The target was a Nudix hydrolase from Rhodobacterales.

Target sequence: MAALCHRGQGDAKEYLLVTSRDTGRWIIPKGWPIRGLSSNETALQEAWEEAGVTKGRASERPIGMYTYQKRRDTGLCIPVETLVYSVSVAEVADEFPEVEERTRKWVNAADAAEMVQEPELKAILRDQ

Starting binder: QSERELVDEYLRLLDEQFRVFRENGVDTGPKGARPLRLKKIAGKDLETMRRIADLMKIVAREVAQRVKDKALRKEILRGHGRSLRISRALFH

This is the structural model for those sequences.
Amino acid sequence: MAALCHRGQGDAKEYLLVTSRDTGRWIIPKGWPIRGLSSNETALQEAWEEAGVTKGRASERPIGMYTYQKRRDTGLCIPVETLVYSVSVAEVADEFPEVEERTRKWVNAADAAEMVQEPELKAILRDQ
Amino acid sequence: QSERELVDEYLRLLDEQFRVFRENGVDTGPKGARPLRLKKIAGKDLETMRRIADLMKIVAREVAQRVKDKALRKEILRGHGRSLRISRALFH
Repeated sequence: MAALCHRGQGDAKEYLLVTSRDTGRWIIPKGWPIRGLSSNETALQEAWEEAGVTKGRASERPIGMYTYQKRRDTGLCIPVETLVYSVSVAEVADEFPEVEERTRKWVNAADAAEMVQEPELKAILRDQ
Repeated sequence: QSERELVDEYLRLLDEQFRVFRENGVDTGPKGARPLRLKKIAGKDLETMRRIADLMKIVAREVAQRVKDKALRKEILRGHGRSLRISRALFH
């Protein structure tokens, strides 16, 4: 599950990107399903752990999906499909579980689309 | 219940998680190093450890939301950061 976190309105609308732990590439917060949480609740959980989102509202339904490549310890890459939930952000914290492992940045939709790698995620951001 | 009591309860649960993981051959040290025995862990035991890790994610966020003292919250964040590093090495 992935969280497309946003704040602001109109031309001031911004999207929250974080660096991946493995390669330092720009991504949106994401993670595996969490037992006991719905998919949109999982997206909020990952947004807190990876990006410090402490208050926000995830959409009830996904706004899209994309596939990313996950590198295994063997060097093998596997495709992983991820549902994207829209997260309206009210509050972020400076300290969060992964703060020492991640960089985060607020950028507009066009810049976010250029910064991420996945074609389907670029398309989602360009439709914003 | 005081914020210190909430943090202490969280830390006890975290210690229990790490005890179960060590009993299954997982190194729970500060580095979160991947143990050589991971390739020999039965799928049922790995599923059990994943369920425990998922419960700890939920507990960590809930306690962090209720604890306002910055120093106490830092203990939760540090503890959960360790749990996350081990989970990523284990369930990668």

Every structure and outcome here was a computed prediction, not a laboratory measurement.

## Variant 1: I58->Y

Introduced into the starting binder, I58->Y gave a severely compromised predicted affinity. On binder helix 3, the isoleucine had rested against target I34 and L37. With tyrosine, the binder could not be placed reliably, perhaps because this nonpolar patch was sensitive to side-chain shape. The starting design remained the running best.

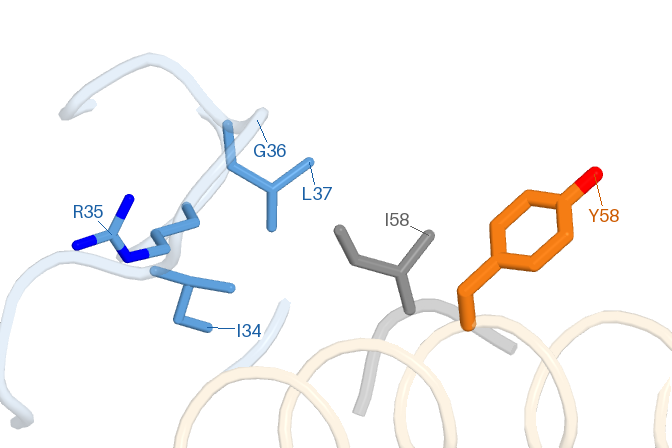
I58->Y is shown with the old side chain in gray, the new in orange, and target I34, R35, G36 and L37 in blue. In every panel, a dashed line is a polar contact in that particular model; the description keeps to bonds found in a majority of the models.

## Variant 2: A64->H + L84->M

The modelled complex bearing A64->H + L84->M was likely tighter, and this variant became the running best. On helix 3, H64 kept alanine's contact with target W48 and added a hydrogen bond to it. On helix 4, M84 stayed against target E98 but exchanged E49 for P97.

Binder Q65 also gained a hydrogen bond to the target's T54 backbone, and binder K74 met target E95, while binder K57 lost target I34 and its salt bridges to E46 and E49. Neither substitution could be credited alone.

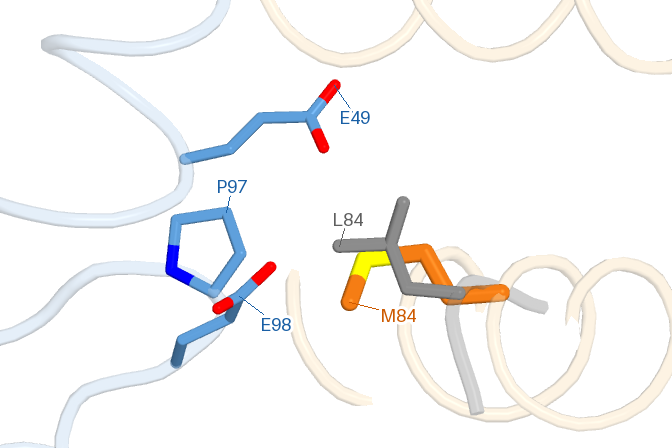
L84->M is shown with target E49, P97 and E98.

## Variant 3: D54->F

Incorporating D54->F was predicted to reduce affinity sharply. The helix 3 aspartate had lain against target I34 and R35 and hydrogen-bonded to the R35 backbone. A phenyl ring offered more bulk and no equivalent bond, which may explain why no dependable binding arrangement emerged.

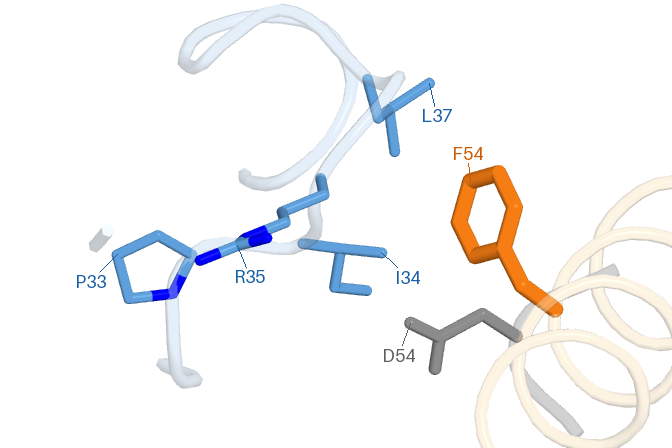
D54->F is shown with target P33, I34, R35 and L37.

## Variant 4: E47->A + R88->M

In terms of predicted binding, E47->A + R88->M was a large step backward. On helix 3, E47 had formed a salt bridge with target R35, which alanine only grazed. On helix 4, R88 had bridged to target E98 and E101 while lying against the like-charged R21; methionine held no lasting contact. Binder I58 and M84 also lost target I34 and E98, respectively. Removing charge pairs at two sites probably outweighed any relief from repulsion.

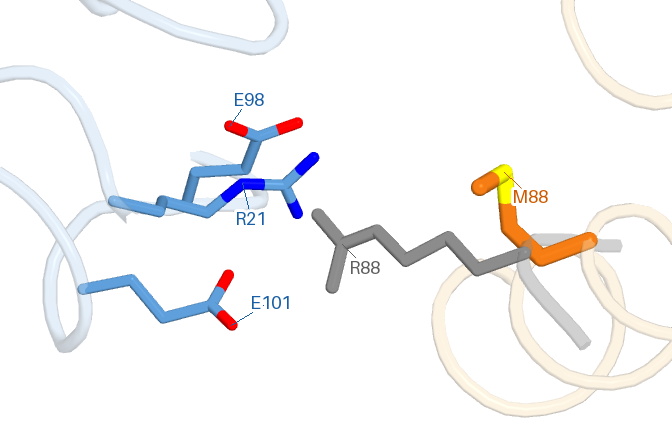
R88->M is shown with target R21, E98 and E101.

## Variant 5: E47->D + D54->P

Next to the running best, the E47->D + D54->P variant was predicted to bind far worse, and its position on the target was uncertain. Both original residues had engaged target R35. Aspartate kept the charge at 47 but shortened its reach, while proline removed the hydrogen-bonding side chain at 54 and may have distorted helix 3.

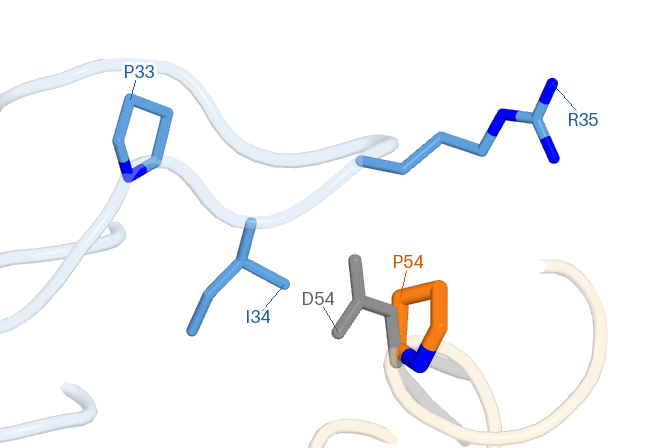
D54->P is shown with target P33, I34 and R35.

## Variant 6: I58->M

Due to I58->M, the modelled interaction was badly undermined, leaving no trustworthy structure to inspect. Methionine was nonpolar too, but longer and more flexible. Together with the tyrosine result, this suggested that target I34 and L37 called for isoleucine's shape as well as its hydrophobicity.

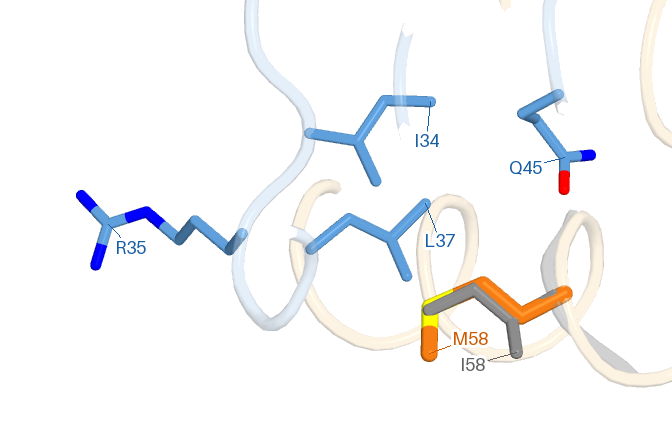
I58->M is shown with target I34, R35, L37 and Q45.

## Variant 7: H80->Q

Introduced into helix 4, H80->Q left predicted affinity heavily compromised. Histidine had sat against target W48 and P97, whereas glutamine kept only P97. Binder L77 picked up target W48, but binder H64 lost its hydrogen bond there, and binder I58 and R61 lost target I34 and L44, respectively. The flat histidine ring may have seated both helices in a way that a flexible amide could not.

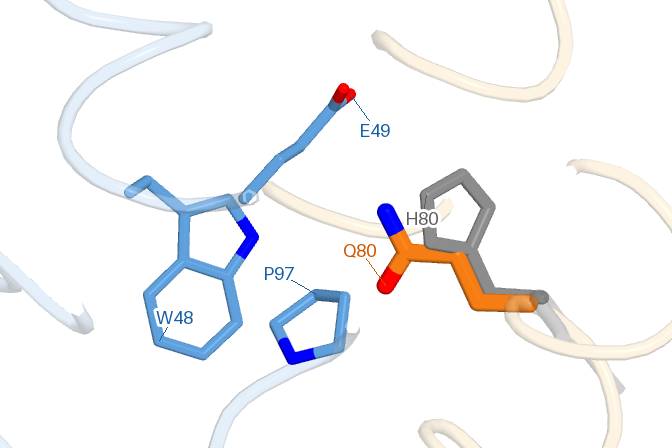
H80->Q is shown with target W48, E49 and P97.

## Variant 8: R61->A

The complex bearing R61->A was predicted to be much looser. From helix 3, arginine had stretched along target L44, Q45 and W48 without forming a salt bridge, a reminder that charged residues also supply packing surface. Alanine presumably could not cover that area, and no convincing complex was found.

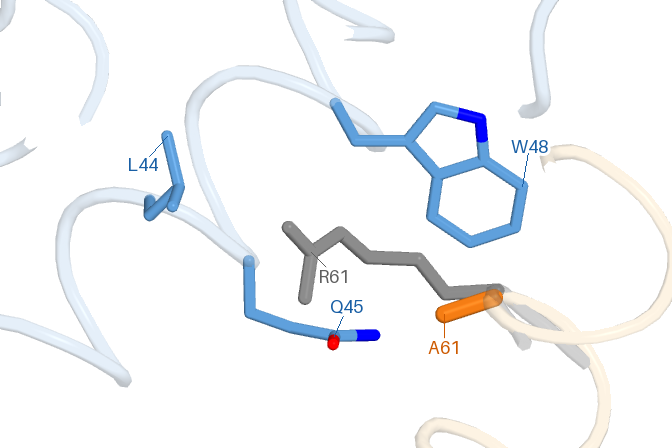
R61->A is shown with target L44, Q45 and W48, with the variant superimposed on the earlier design's pose.

## Variant 9: K57->N + K74->G

Incorporating K57->N + K74->G greatly reduced the expected affinity and left the binder's placement unresolved. K57 on helix 3 had shared a backbone hydrogen bond with target Q45, and K74 on helix 4 had formed a salt bridge with target E95. Glycine removed that charge, and both replacements may have destabilized their helices, though their effects could not be separated.

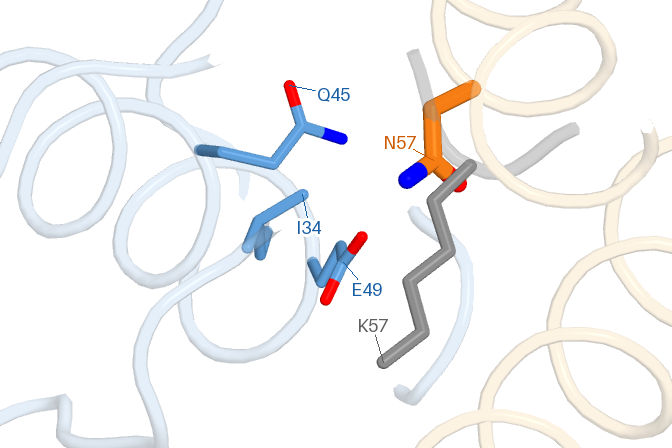
K57->N is shown with target I34, Q45 and E49.

## Variant 10: R61->I + R88->E

For computed binding, R61->I + R88->E was a major setback, with no reliable docking. Isoleucine probably lacked the reach to span target L44, Q45 and W48. Glutamate at 88 might have suited target R21, but it put a negative charge where arginine had paired with the target's acidic E98 and E101.

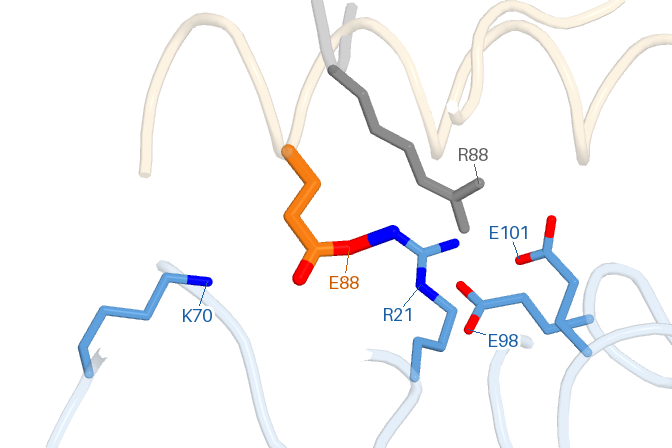
R88->E is shown with target R21, K70, E98 and E101.

## Variant 11: A33->E

Compared with the running best, the A33->E variant was predicted to bind worse. Neither residue at this binder loop position touched the target consistently. Binder M84 lost its contact with target E98, but the contacts did not explain how the substitution caused this.

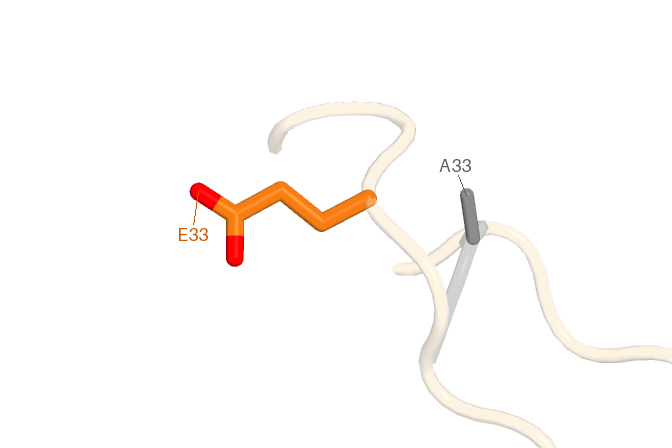
A33->E is shown with the old binder superimposed on the new pose and no target residue near enough to draw.

## Variant 12: R51->I + R61->E

With R51->I + R61->E, the predicted interaction was severely undermined, and no clear binding mode remained. Isoleucine removed a helix 3 positive charge from beside target R35, which in principle should have eased repulsion. Given the alanine result at 61, losing arginine's coverage of target L44, Q45 and W48 seemed the likelier cause, though neither substitution was tested alone.

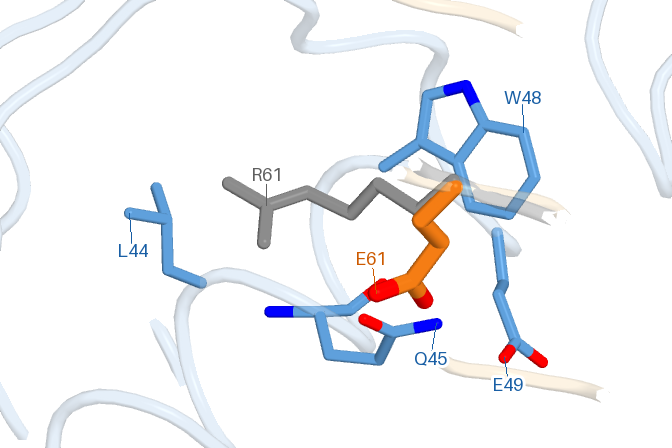
R61->E is shown with target L44, Q45, W48 and E49, with the variant superimposed on the earlier design's pose.

## Variant 13: I58->V

Once introduced, I58->V compromised predicted affinity, though less than tyrosine or methionine had. Valine kept target L37 but no longer reached I34. Elsewhere, binder H92 gained a hydrogen bond to target D73, and binder M84 lost target E98. Retaining isoleucine's branching apparently preserved part of the fit, while being one carbon shorter still carried a cost.

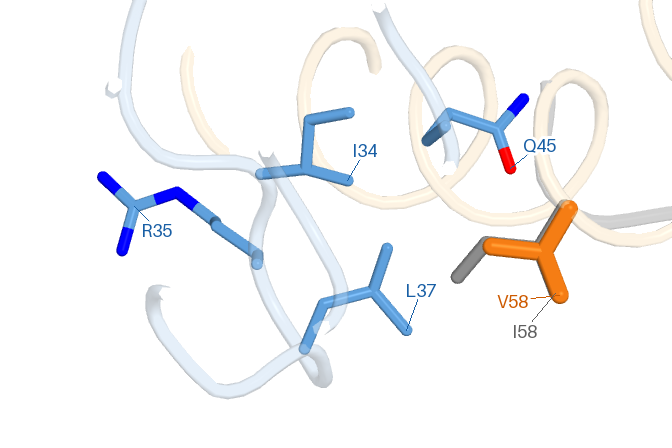
I58->V is shown with target I34, R35, L37 and Q45.

## Variant 14: A60->P

The modelled complex bearing A60->P was likely looser than with the running best. Both residues merely brushed target W48. However, binder D54 lost target I34 and its hydrogen bond to the R35 backbone, and binder R88 left target R21, although binder K57 regained target I34. Proline, unable to donate a backbone hydrogen bond, may have bent helix 3.

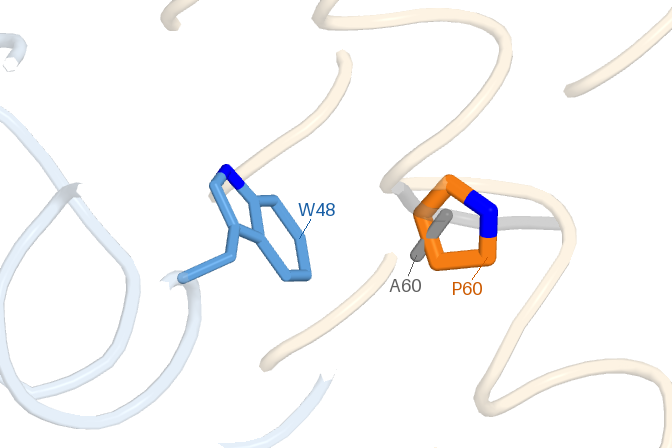
A60->P is shown with target W48.

## Variant 15: R61->Y + L77->G

Incorporating R61->Y + L77->G cut predicted affinity steeply and yielded no credible arrangement. A rigid ring replaced the flexible arginine beside target L44, Q45 and W48, while glycine removed the helix 4 side chain that had met target E95, F96 and P97. Either change could have disrupted the packing.

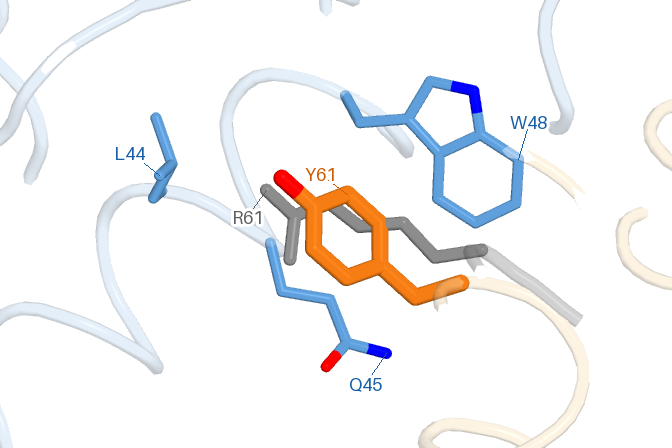
R61->Y is shown with target L44, Q45 and W48.

## Variant 16: L77->V

In terms of predicted binding, L77->V was an improvement, and it joined H64 and M84 in the running best. Valine kept leucine's contacts with target E95, F96 and P97. Binder K57 recovered target I34 and its salt bridge to E49, which binder M84 now also touched. The hydrogen bonds from binder H64 and Q65 to target W48 and T54 disappeared. The smaller side chain may have let the helices settle into a better overall fit.

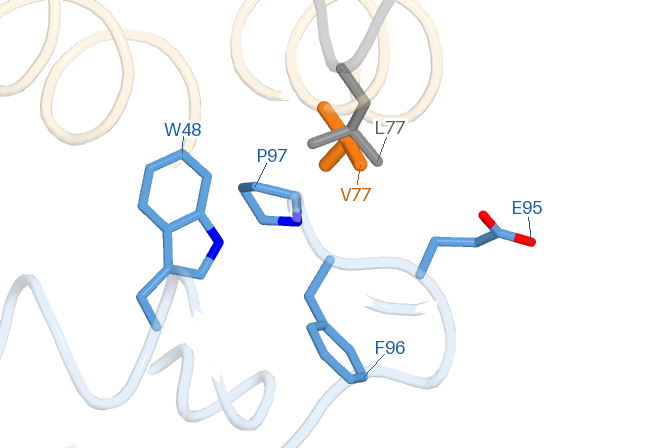
L77->V is shown with target W48, E95, F96 and P97.

## Variant 17: R51->E

Next to the running best, the R51->E variant was predicted to bind better, and it was carried forward. Arginine had placed a positive charge against target R35. Glutamate preserved the contact and formed a salt bridge. With no other contacts changing, turning repulsion into attraction was the likely explanation.

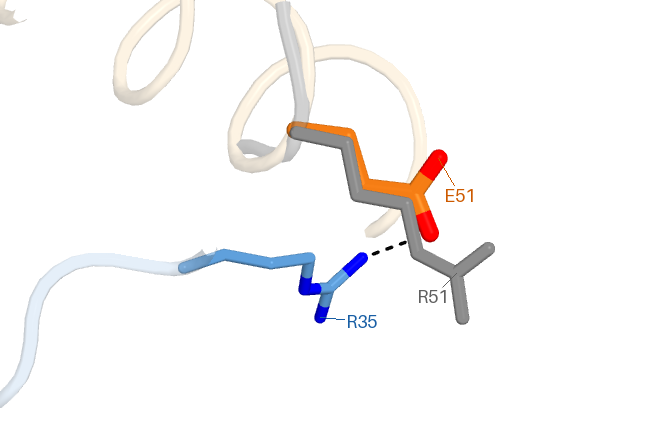
R51->E is shown with target R35.

## Variant 18: R37->A

Due to R37->A, the computed interaction was greatly undermined, although neither residue at this helix 2 position made a stable target contact. Binder E51 lost target R35, including the salt bridge, and binder D54 lost target I34. Meanwhile, binder R61 reached target L37 and paired with E41, and binder H64 met target T54. Binder R37 may have supported the fold, but the contacts did not establish a cause.

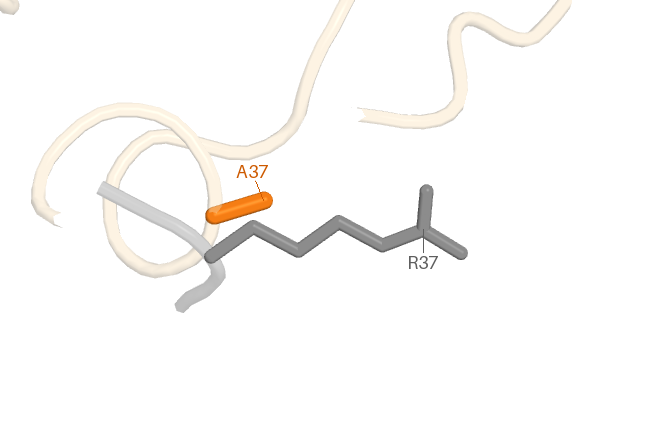
R37->A is shown with the old binder superimposed on the new pose and no target residue near enough to draw.

## The final design

Variant 17 was the best overall, carrying R51->E + A64->H + L77->V + L84->M. It was predicted to bind far better than the starting design, with a confidently modelled interface.

Final binder: QSERELVDEYLRLLDEQFRVFRENGVDTGPKGARPLRLKKIAGKDLETMREIADLMKIVAREVHQRVKDKALRKEIVRGHGRSMRISRALFH

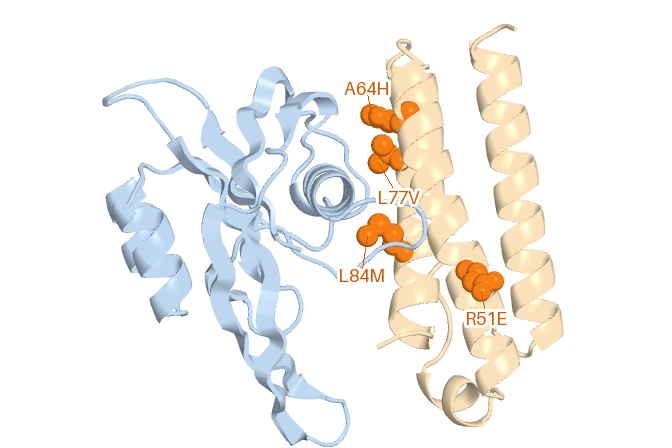
The final complex is shown with the target in pale blue, the binder in pale orange, and side chains that differ from the start as orange spheres.

On binder helix 3, the predictions favored glutamates at 47 and 51 to pair with target R35, and aspartate at 54 to bond to its backbone. They preferred isoleucine at 58 beside target L37 and a long arginine at 61 across target Q45 and W48. Lysine at 57 paired with target E49, and histidine at 64 lay against target W48.

On helix 4, they favored a compact valine at 77 against target E95, F96 and P97, and a histidine ring at 80 beside target W48. Arginine at 88 appeared to suit target E98 and E101, although it was only changed alongside other positions, and H64 and M84 were likewise supported only as a pair.

The predictions argued against a positive charge at binder position 51, an aromatic ring at 54, reshaping 58 or 61, and probably proline or glycine within the contacting helices. They also cautioned against treating binder positions outside the interface, such as 33 and 37, as free to change.